# Side-chain changes in a minibinder modelled against profilin

A lone tryptophan sat on a strand of the target, profilin, at one side of a hydrophobic surface that extended across the protein's first and last helices and was bordered largely by basic residues. A helical minibinder of 67 residues was modelled against this site. All structures and outcomes described here were computed predictions, and real binding may differ.

Target sequence: MNQIQSLLNDCLIKTKHVEHAAIIKLKDETVWASTLGFNLQPQHALLLSSAFFKNLLHVRREGLYFKEKHYKCVRADECSIYLKNEDRGLIAVKTDSYILVATYSEGMYPSVCVEAVEKLVYLRKPA

Starting binder sequence: NEEEEEEEDKIFRNIGKLLAVLLIEMSEPGSKEYNMAVEILKIIEENEDATKDEIIELFEKFRKANQ

The two are predicted to dock like this:
Amino acid sequence: MNQIQSLLNDCLIKTKHVEHAAIIKLKDETVWASTLGFNLQPQHALLLSSAFFKNLLHVRREGLYFKEKHYKCVRADECSIYLKNEDRGLIAVKTDSYILVATYSEGMYPSVCVEAVEKLVYLRKPA
Amino acid sequence: NEEEEEEEDKIFRNIGKLLAVLLIEMSEPGSKEYNMAVEILKIIEENEDATKDEIIELFEKFRKANQ
Repeated sequence: MNQIQSLLNDCLIKTKHVEHAAIIKLKDETVWASTLGFNLQPQHALLLSSAFFKNLLHVRREGLYFKEKHYKCVRADECSIYLKNEDRGLIAVKTDSYILVATYSEGMYPSVCVEAVEKLVYLRKPA
Repeated sequence: NEEEEEEEDKIFRNIGKLLAVLLIEMSEPGSKEYNMAVEILKIIEENEDATKDEIIELFEKFRKANQ
């Protein structure tokens, strides 16, 4: 098991409120690590990167079509994008070097998922 | 509430390890950033009792040194 993947499991999946997680490297827009079953492809990484850098206003207004689902935007700014489709959701947070993406599904608490994701970037970006 | 503090400390130790590994992999081997990230990972792995505040302080020092 990849050390980064193992740590994603320990930090996120083990909370029981994160379904899948991945880290996307901003330098080349590739999937650096992904938890089992997320199946992110290069086009998904590019879409998330573009959401932050090129399409932020569009995401706020129209949401985002991602992995065959349309997500409504709960919030979006230069560092975080929160998306929701019924009882499922996607949280993406960006540092200067990577995007951390996590999902939650039915029965998971969105607030716990968000908190877990935000803790991972907190140490990287001081308030 | 010692149980909640210990669980949060454990969570932050895992978060710190993950961030240190990412910093190592993003850095040029032998650079200041690389060497600091390796040291941070070592400190967290060797200090099984590190508190949340100690973890936060390690990364604050890192950020200040690499501004």

Binder helix 1 supplied most of the starting interface. Its I15, L18 and L19 lay against the target helices, while L22, E25 and M26 gathered around the tryptophan, target W32. Binder helix 3 covered the region around target L123. Each round changed the baseline, meaning the best design so far, and was judged against it.

## Round 1: E8P+G16S

Carrying E8P+G16S, the binder was predicted to attach less firmly. In helix 1, E8 had only grazed target K119, and G16 target L123. The variant could not be placed reliably. Proline may have disturbed the helix, or serine may have crowded its neighbours, but the two effects were not separated.

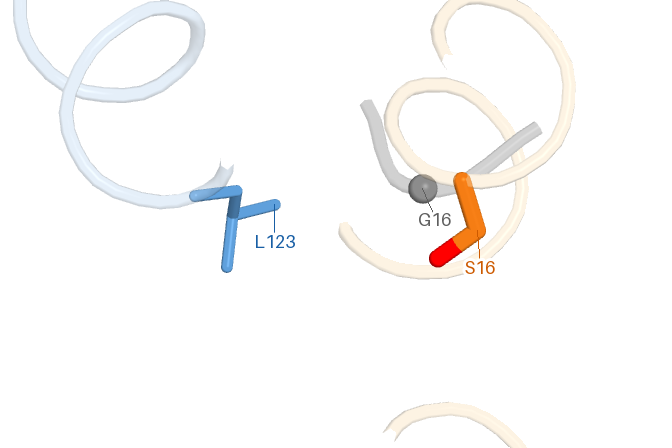
G16S is shown near target L123, with the old side chain gray, the new one orange and target residues blue. These views use one predicted model apiece and draw its polar contacts as dashes; some don't hold up in repeat predictions, and the text doesn't count them.

## Round 2: I11Y+N14D

The I11Y+N14D variant was expected to bind less tightly than the baseline. Both helix 1 residues had been peripheral, I11 near target K119 and N14 near target L7, D10 and C11. No dependable pose emerged, although repulsion between the new aspartate and target D10 was a plausible contributor.

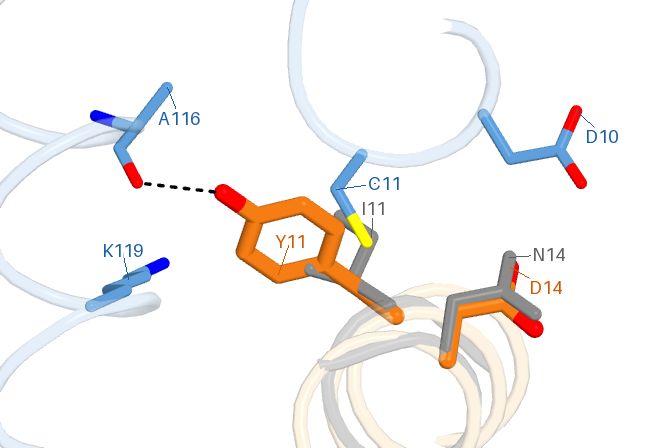
I11Y+N14D is shown with target D10, C11, A116 and K119.

## Round 3: L22K

What L22K produced was weaker predicted binding. Binder L22 had nestled among target I4, I23, W32 and Y98, and the lysine variant had no well-defined placement. Burying a charge in this largely nonpolar pocket was probably costly.

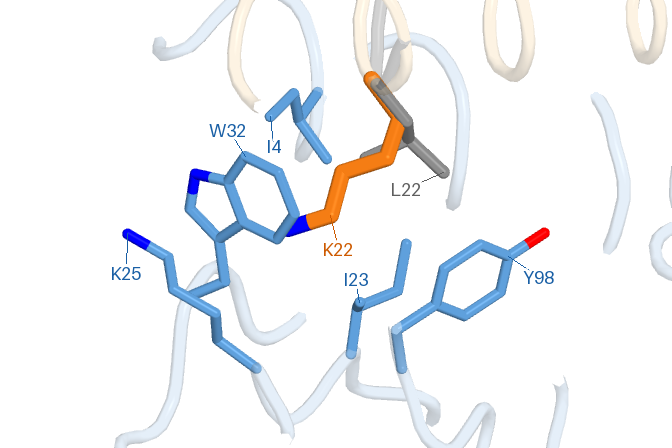
L22K is overlaid on the earlier design's pose, with target I4, I23, K25, W32 and Y98.

## Round 4: G16N

The binder was changed by G16N, and modelled binding was impaired. Glycine had made only glancing contact with target L123, and the new complex was too uncertain to interpret. Together with round 1, this suggested limited room for a side chain here.

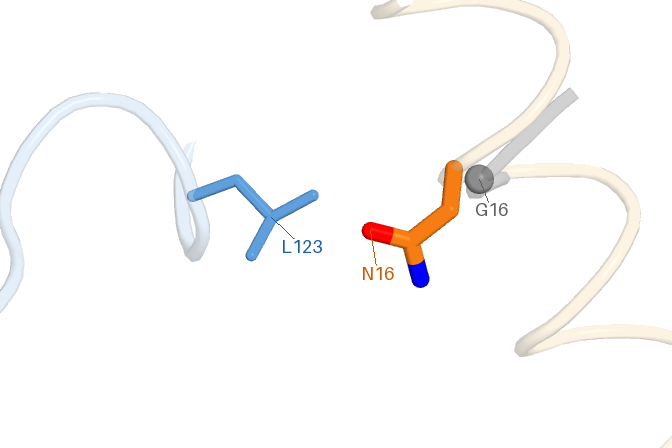
G16N is shown beside target L123.

## Round 5: L22F+F59V

With L22F+F59V, the binder was predicted to hold the target less firmly. No reliable arrangement replaced the contacts of L22 in the pocket by target W32, or of helix 3 residue F59 with target L123. Phenylalanine may have overfilled the pocket, while valine may have fallen short of its partner.

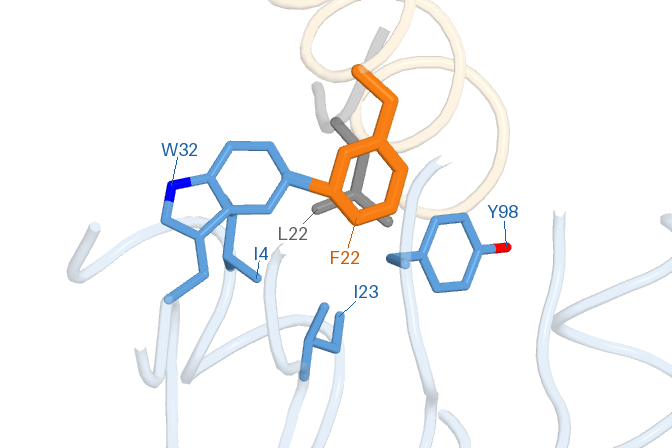
L22F is shown among target I4, I23, W32 and Y98.

## Round 6: V21I

Taken alone, V21I was expected to leave binding about as tight as in the baseline. This helix 1 valine had rested against target Q3, I4 and L7, whereas isoleucine met only Q3 and I4. The extra carbon brought no evident advantage, and the change was not kept.

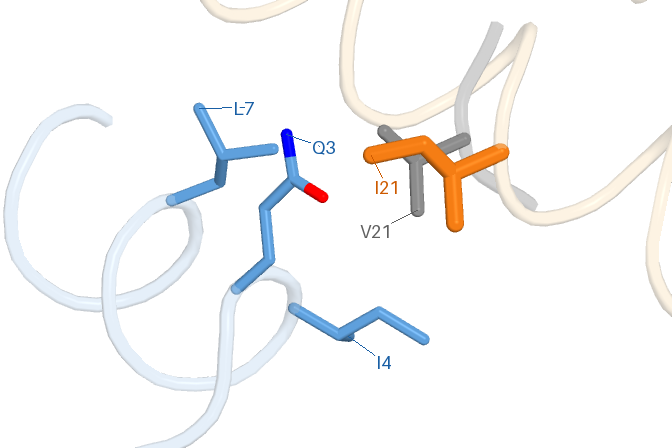
V21I is shown with target Q3, I4 and L7.

## Round 7: F12T

F12T yielded essentially unaltered predicted binding. On helix 1, phenylalanine had lain against target K119 and L123. Threonine merely brushed L123, and binder L18 lost contact with target I4. The aromatic ring thus appeared dispensable, but the starting design remained the baseline.

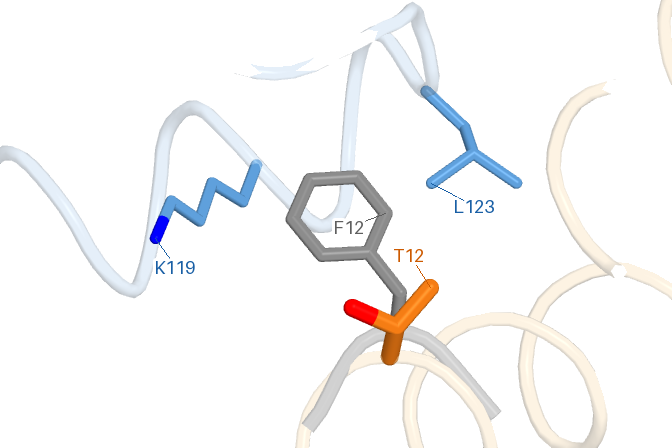
F12T is shown with target K119 and L123.

## Round 8: N14K+V21L

The binder received N14K+V21L, and a large enhancement of computed binding followed. Where asparagine had scarcely reached the target, binder K14 lay along target L7 and formed a salt bridge with target D10, despite the nearby positive charge of the target's own K14. Binder residue 21 exchanged target Q3, I4 and L7 for W32.

Elsewhere, binder E8 gained a salt bridge to target K119, and binder L18 reached target L8 and W32. Binder L18 and L22 left target I4, and binder M26 left target W32. The new charge pairing and the rearranged packing may both have helped, so neither change could take sole credit. Both were carried forward.

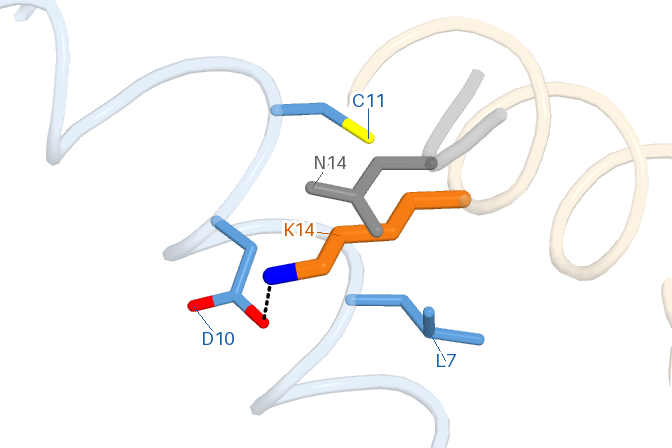
N14K is shown with target L7, D10 and C11.

## Round 9: L21W+F59L

Bearing L21W+F59L, the binder was predicted to attach far less firmly than the new baseline. Binder L21 had contacted target W32, and F59 target L123, but the variant lacked a credible pose. An oversized indole on helix 1, loss of aromatic packing from helix 3, or both could have been responsible.

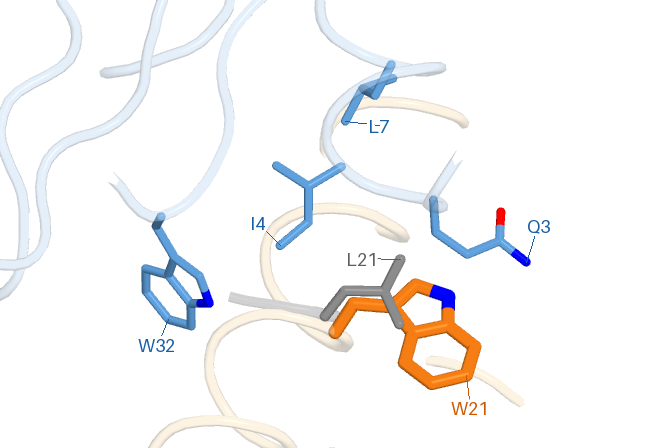
L21W is shown with target Q3, I4, L7 and W32.

## Round 10: M26E+F62E

The M26E+F62E variant was expected to bind less tightly. Binder residue 26, late in helix 1, traded target K25 and S97 for W32. On helix 3, E62 turned a marginal contact with target R124 into a salt bridge. However, binder E25 lost its baseline salt bridge to target K25, and binder L18 moved from target L8 and W32 to I4, while binder L21 gained target Q3 and I4. The losses apparently outweighed the gains.

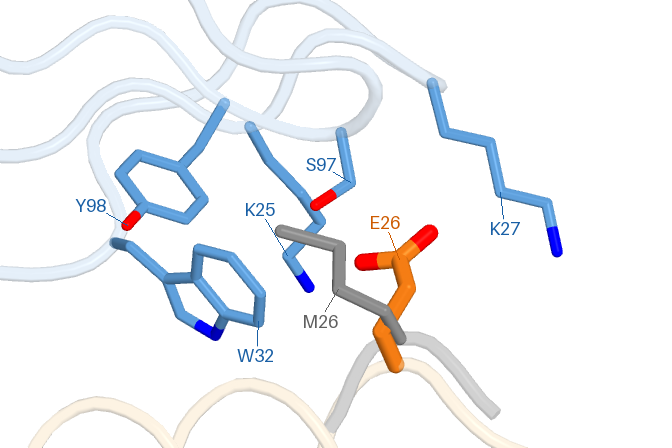
M26E is shown with target K25, K27, W32, S97 and Y98.

## Round 11: L22F+L23P

What L22F+L23P produced was much weaker modelled binding. Binder L22 had fitted against target I23, W32 and Y98, whereas L23 only skirted target R124. The variant's position was unresolved. Proline, which lacks a backbone hydrogen-bond donor, may have distorted helix 1 and compounded any crowding by phenylalanine.

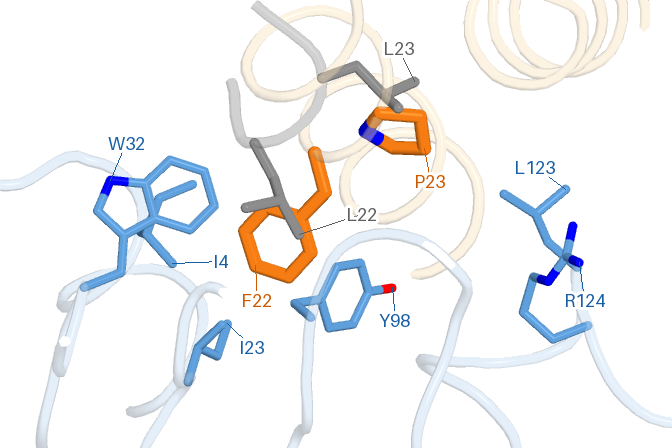
L22F+L23P is shown with target I4, I23, W32, Y98, L123 and R124.

## Round 12: E25W

E25W was introduced, and predicted binding was severely impaired. This helix 1 glutamate had paired with target K25 while lying against target W32. Tryptophan gave no trustworthy pose, perhaps because it removed the charge pair while adding considerable bulk.

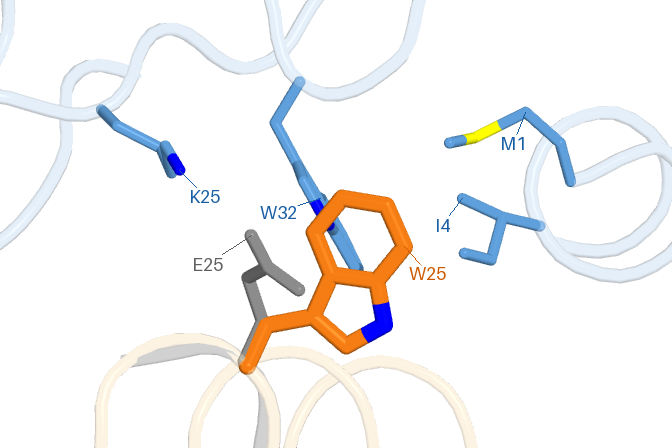
E25W is overlaid on the earlier design's pose, with target M1, I4, K25 and W32.

## Round 13: M26E

Carrying M26E alone, the binder was predicted to attach less firmly. Methionine's packing against target K25 and S97 gave way to a hydrogen bond with S97 and a salt bridge with target R124. Binder L18 and L21 shifted as in round 10. The new polar contacts seemingly did not repay the altered packing and the cost of stripping water from a carboxylate.

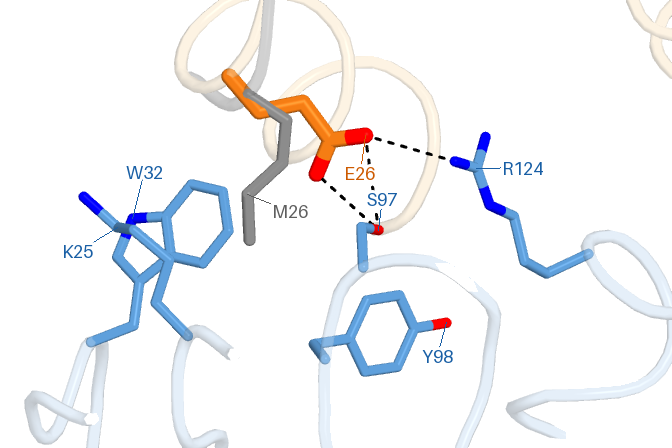
M26E is shown with target K25, W32, S97, Y98 and R124.

## Round 14: E25P

The E25P variant was expected to bind far less tightly than the baseline. Proline still touched target W32 but could not pair with target K25. The salt bridge from binder E8 to target K119 also disappeared, and binder L18 left target L8 and W32 as helix 1 gained contacts with target Q3 and I4. Lost charge pairing and helix strain were both likely contributors.

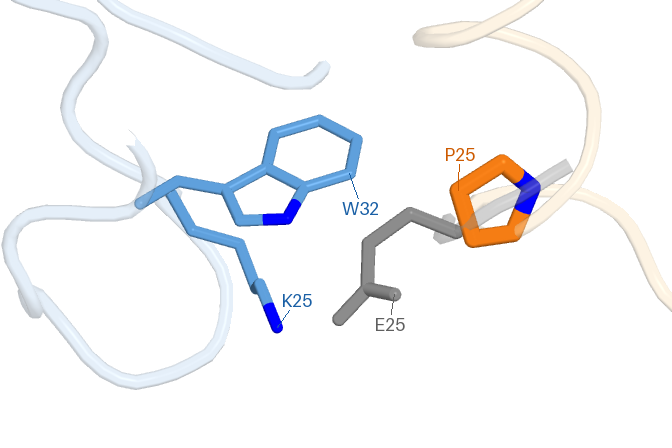
E25P is shown with target K25 and W32.

## Round 15: I15G+L18Y

I15G+L18Y resulted in much weaker computed binding. In the middle of helix 1, I15 had contacted target C11, K119, L120 and L123, and L18 had contacted target L7, L8, W32 and L120. No convincing complex was obtained. Glycine may have left a cavity and loosened the helix, while tyrosine may have been too large or polar.

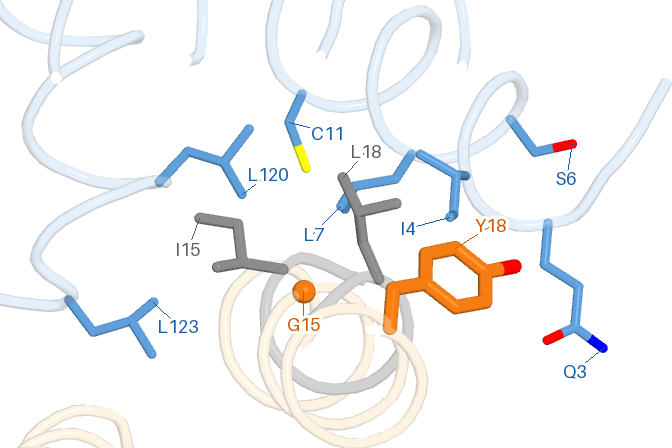
I15G+L18Y is shown with target Q3, I4, S6, L7, C11, L120 and L123.

## Round 16: E25L

The binder was changed by E25L, and predicted binding fell sharply. Glutamate had engaged target K25 and W32, whereas the leucine variant could not be positioned with confidence. Because leucine suits helices and is of modest size, the result pointed to the missing carboxylate as a shared problem among the replacements here.

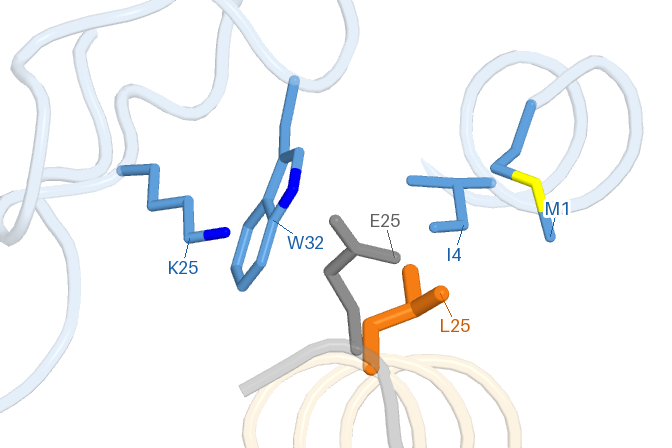
E25L is shown with target M1, I4, K25 and W32.

## Round 17: I15R

With I15R, the binder was predicted to attach more firmly. Arginine kept isoleucine's contacts with target C11, K119 and L120, presumably through its aliphatic stem, but gave up L123 and formed no salt bridge. Binder L21 gained target I4, and binder M26 gained target W32 and Y98. Meanwhile, binder E8 and F12 lost their interactions with target K119, and binder L18 left target W32.

Better seating of M26 may have helped, but the contacts did not clearly explain the gain. I15R joined the baseline.

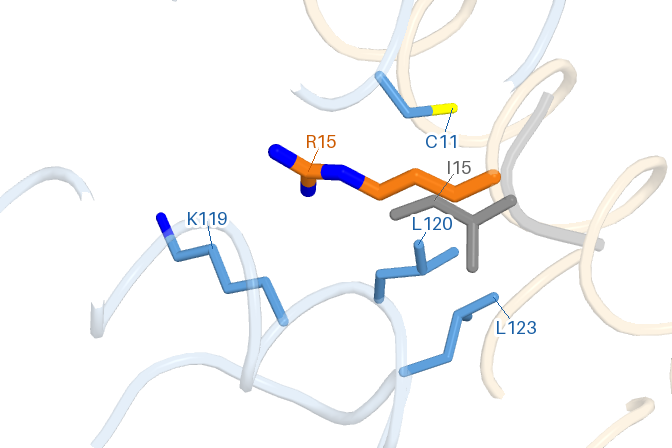
I15R is shown with target C11, K119, L120 and L123.

## Round 18: K14N+E25D

The K14N+E25D variant was expected to bind far less tightly than this baseline. Binder K14 and E25 had formed salt bridges with target D10 and K25, respectively, and no reliable pose survived their replacement. Asparagine removed one charge, and the shorter aspartate may have held the other out of reach, although their separate effects were unknown.

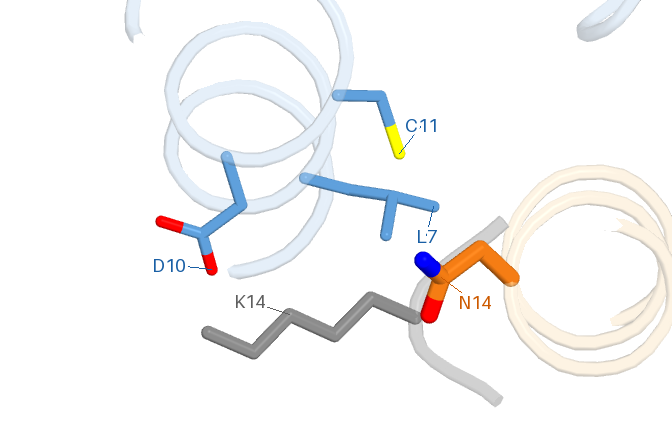
K14N is shown with target L7, D10 and C11.

## The final design and what the predictions favored

The best design came from round 17 and carried N14K+I15R+V21L. Its predicted binding was far better than that of the starting design, and its interface was modelled with confidence.

Final binder sequence: NEEEEEEEDKIFRKRGKLLALLLIEMSEPGSKEYNMAVEILKIIEENEDATKDEIIELFEKFRKANQ

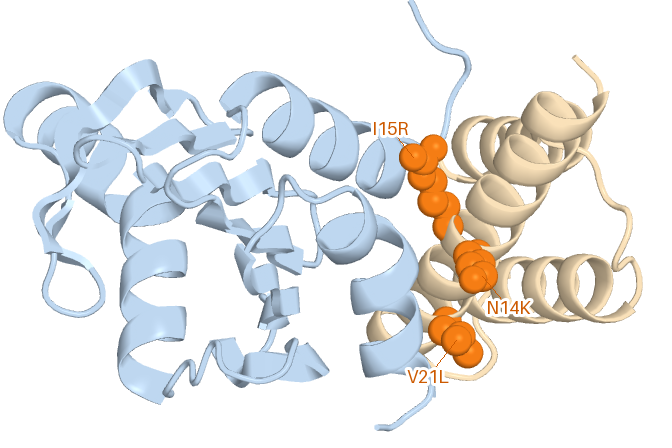
The whole final complex is shown with the target pale blue, the binder pale orange and the side chains changed by N14K+I15R+V21L as orange spheres.

The predictions favored a helix with a hydrophobic middle flanked by complementary charges. Binder L18 covered target L7, L8 and L120, binder L22 filled the pocket of target I23, W32 and Y98, and binder L21 and M26 extended this packing. On either side, lysine at binder position 14 paired with target D10, and glutamate at position 25 with target K25. Support was strongest for the glutamate, since every single replacement of it was heavily penalized.

Arginine was preferred to isoleucine at binder position 15, even beside target K119. Binder L19, I55 and F59 supplied nonpolar cover for target L123, while position 12 tolerated a smaller residue.

The predictions disfavored lysine at binder position 22, glutamate at 26, asparagine in place of G16 and every variant with proline in helix 1. Aromatic residues at 18, 21 or 22 and smaller residues at 59 also fared poorly, though only ever tested alongside another change. A new salt bridge did not by itself ensure better predicted binding.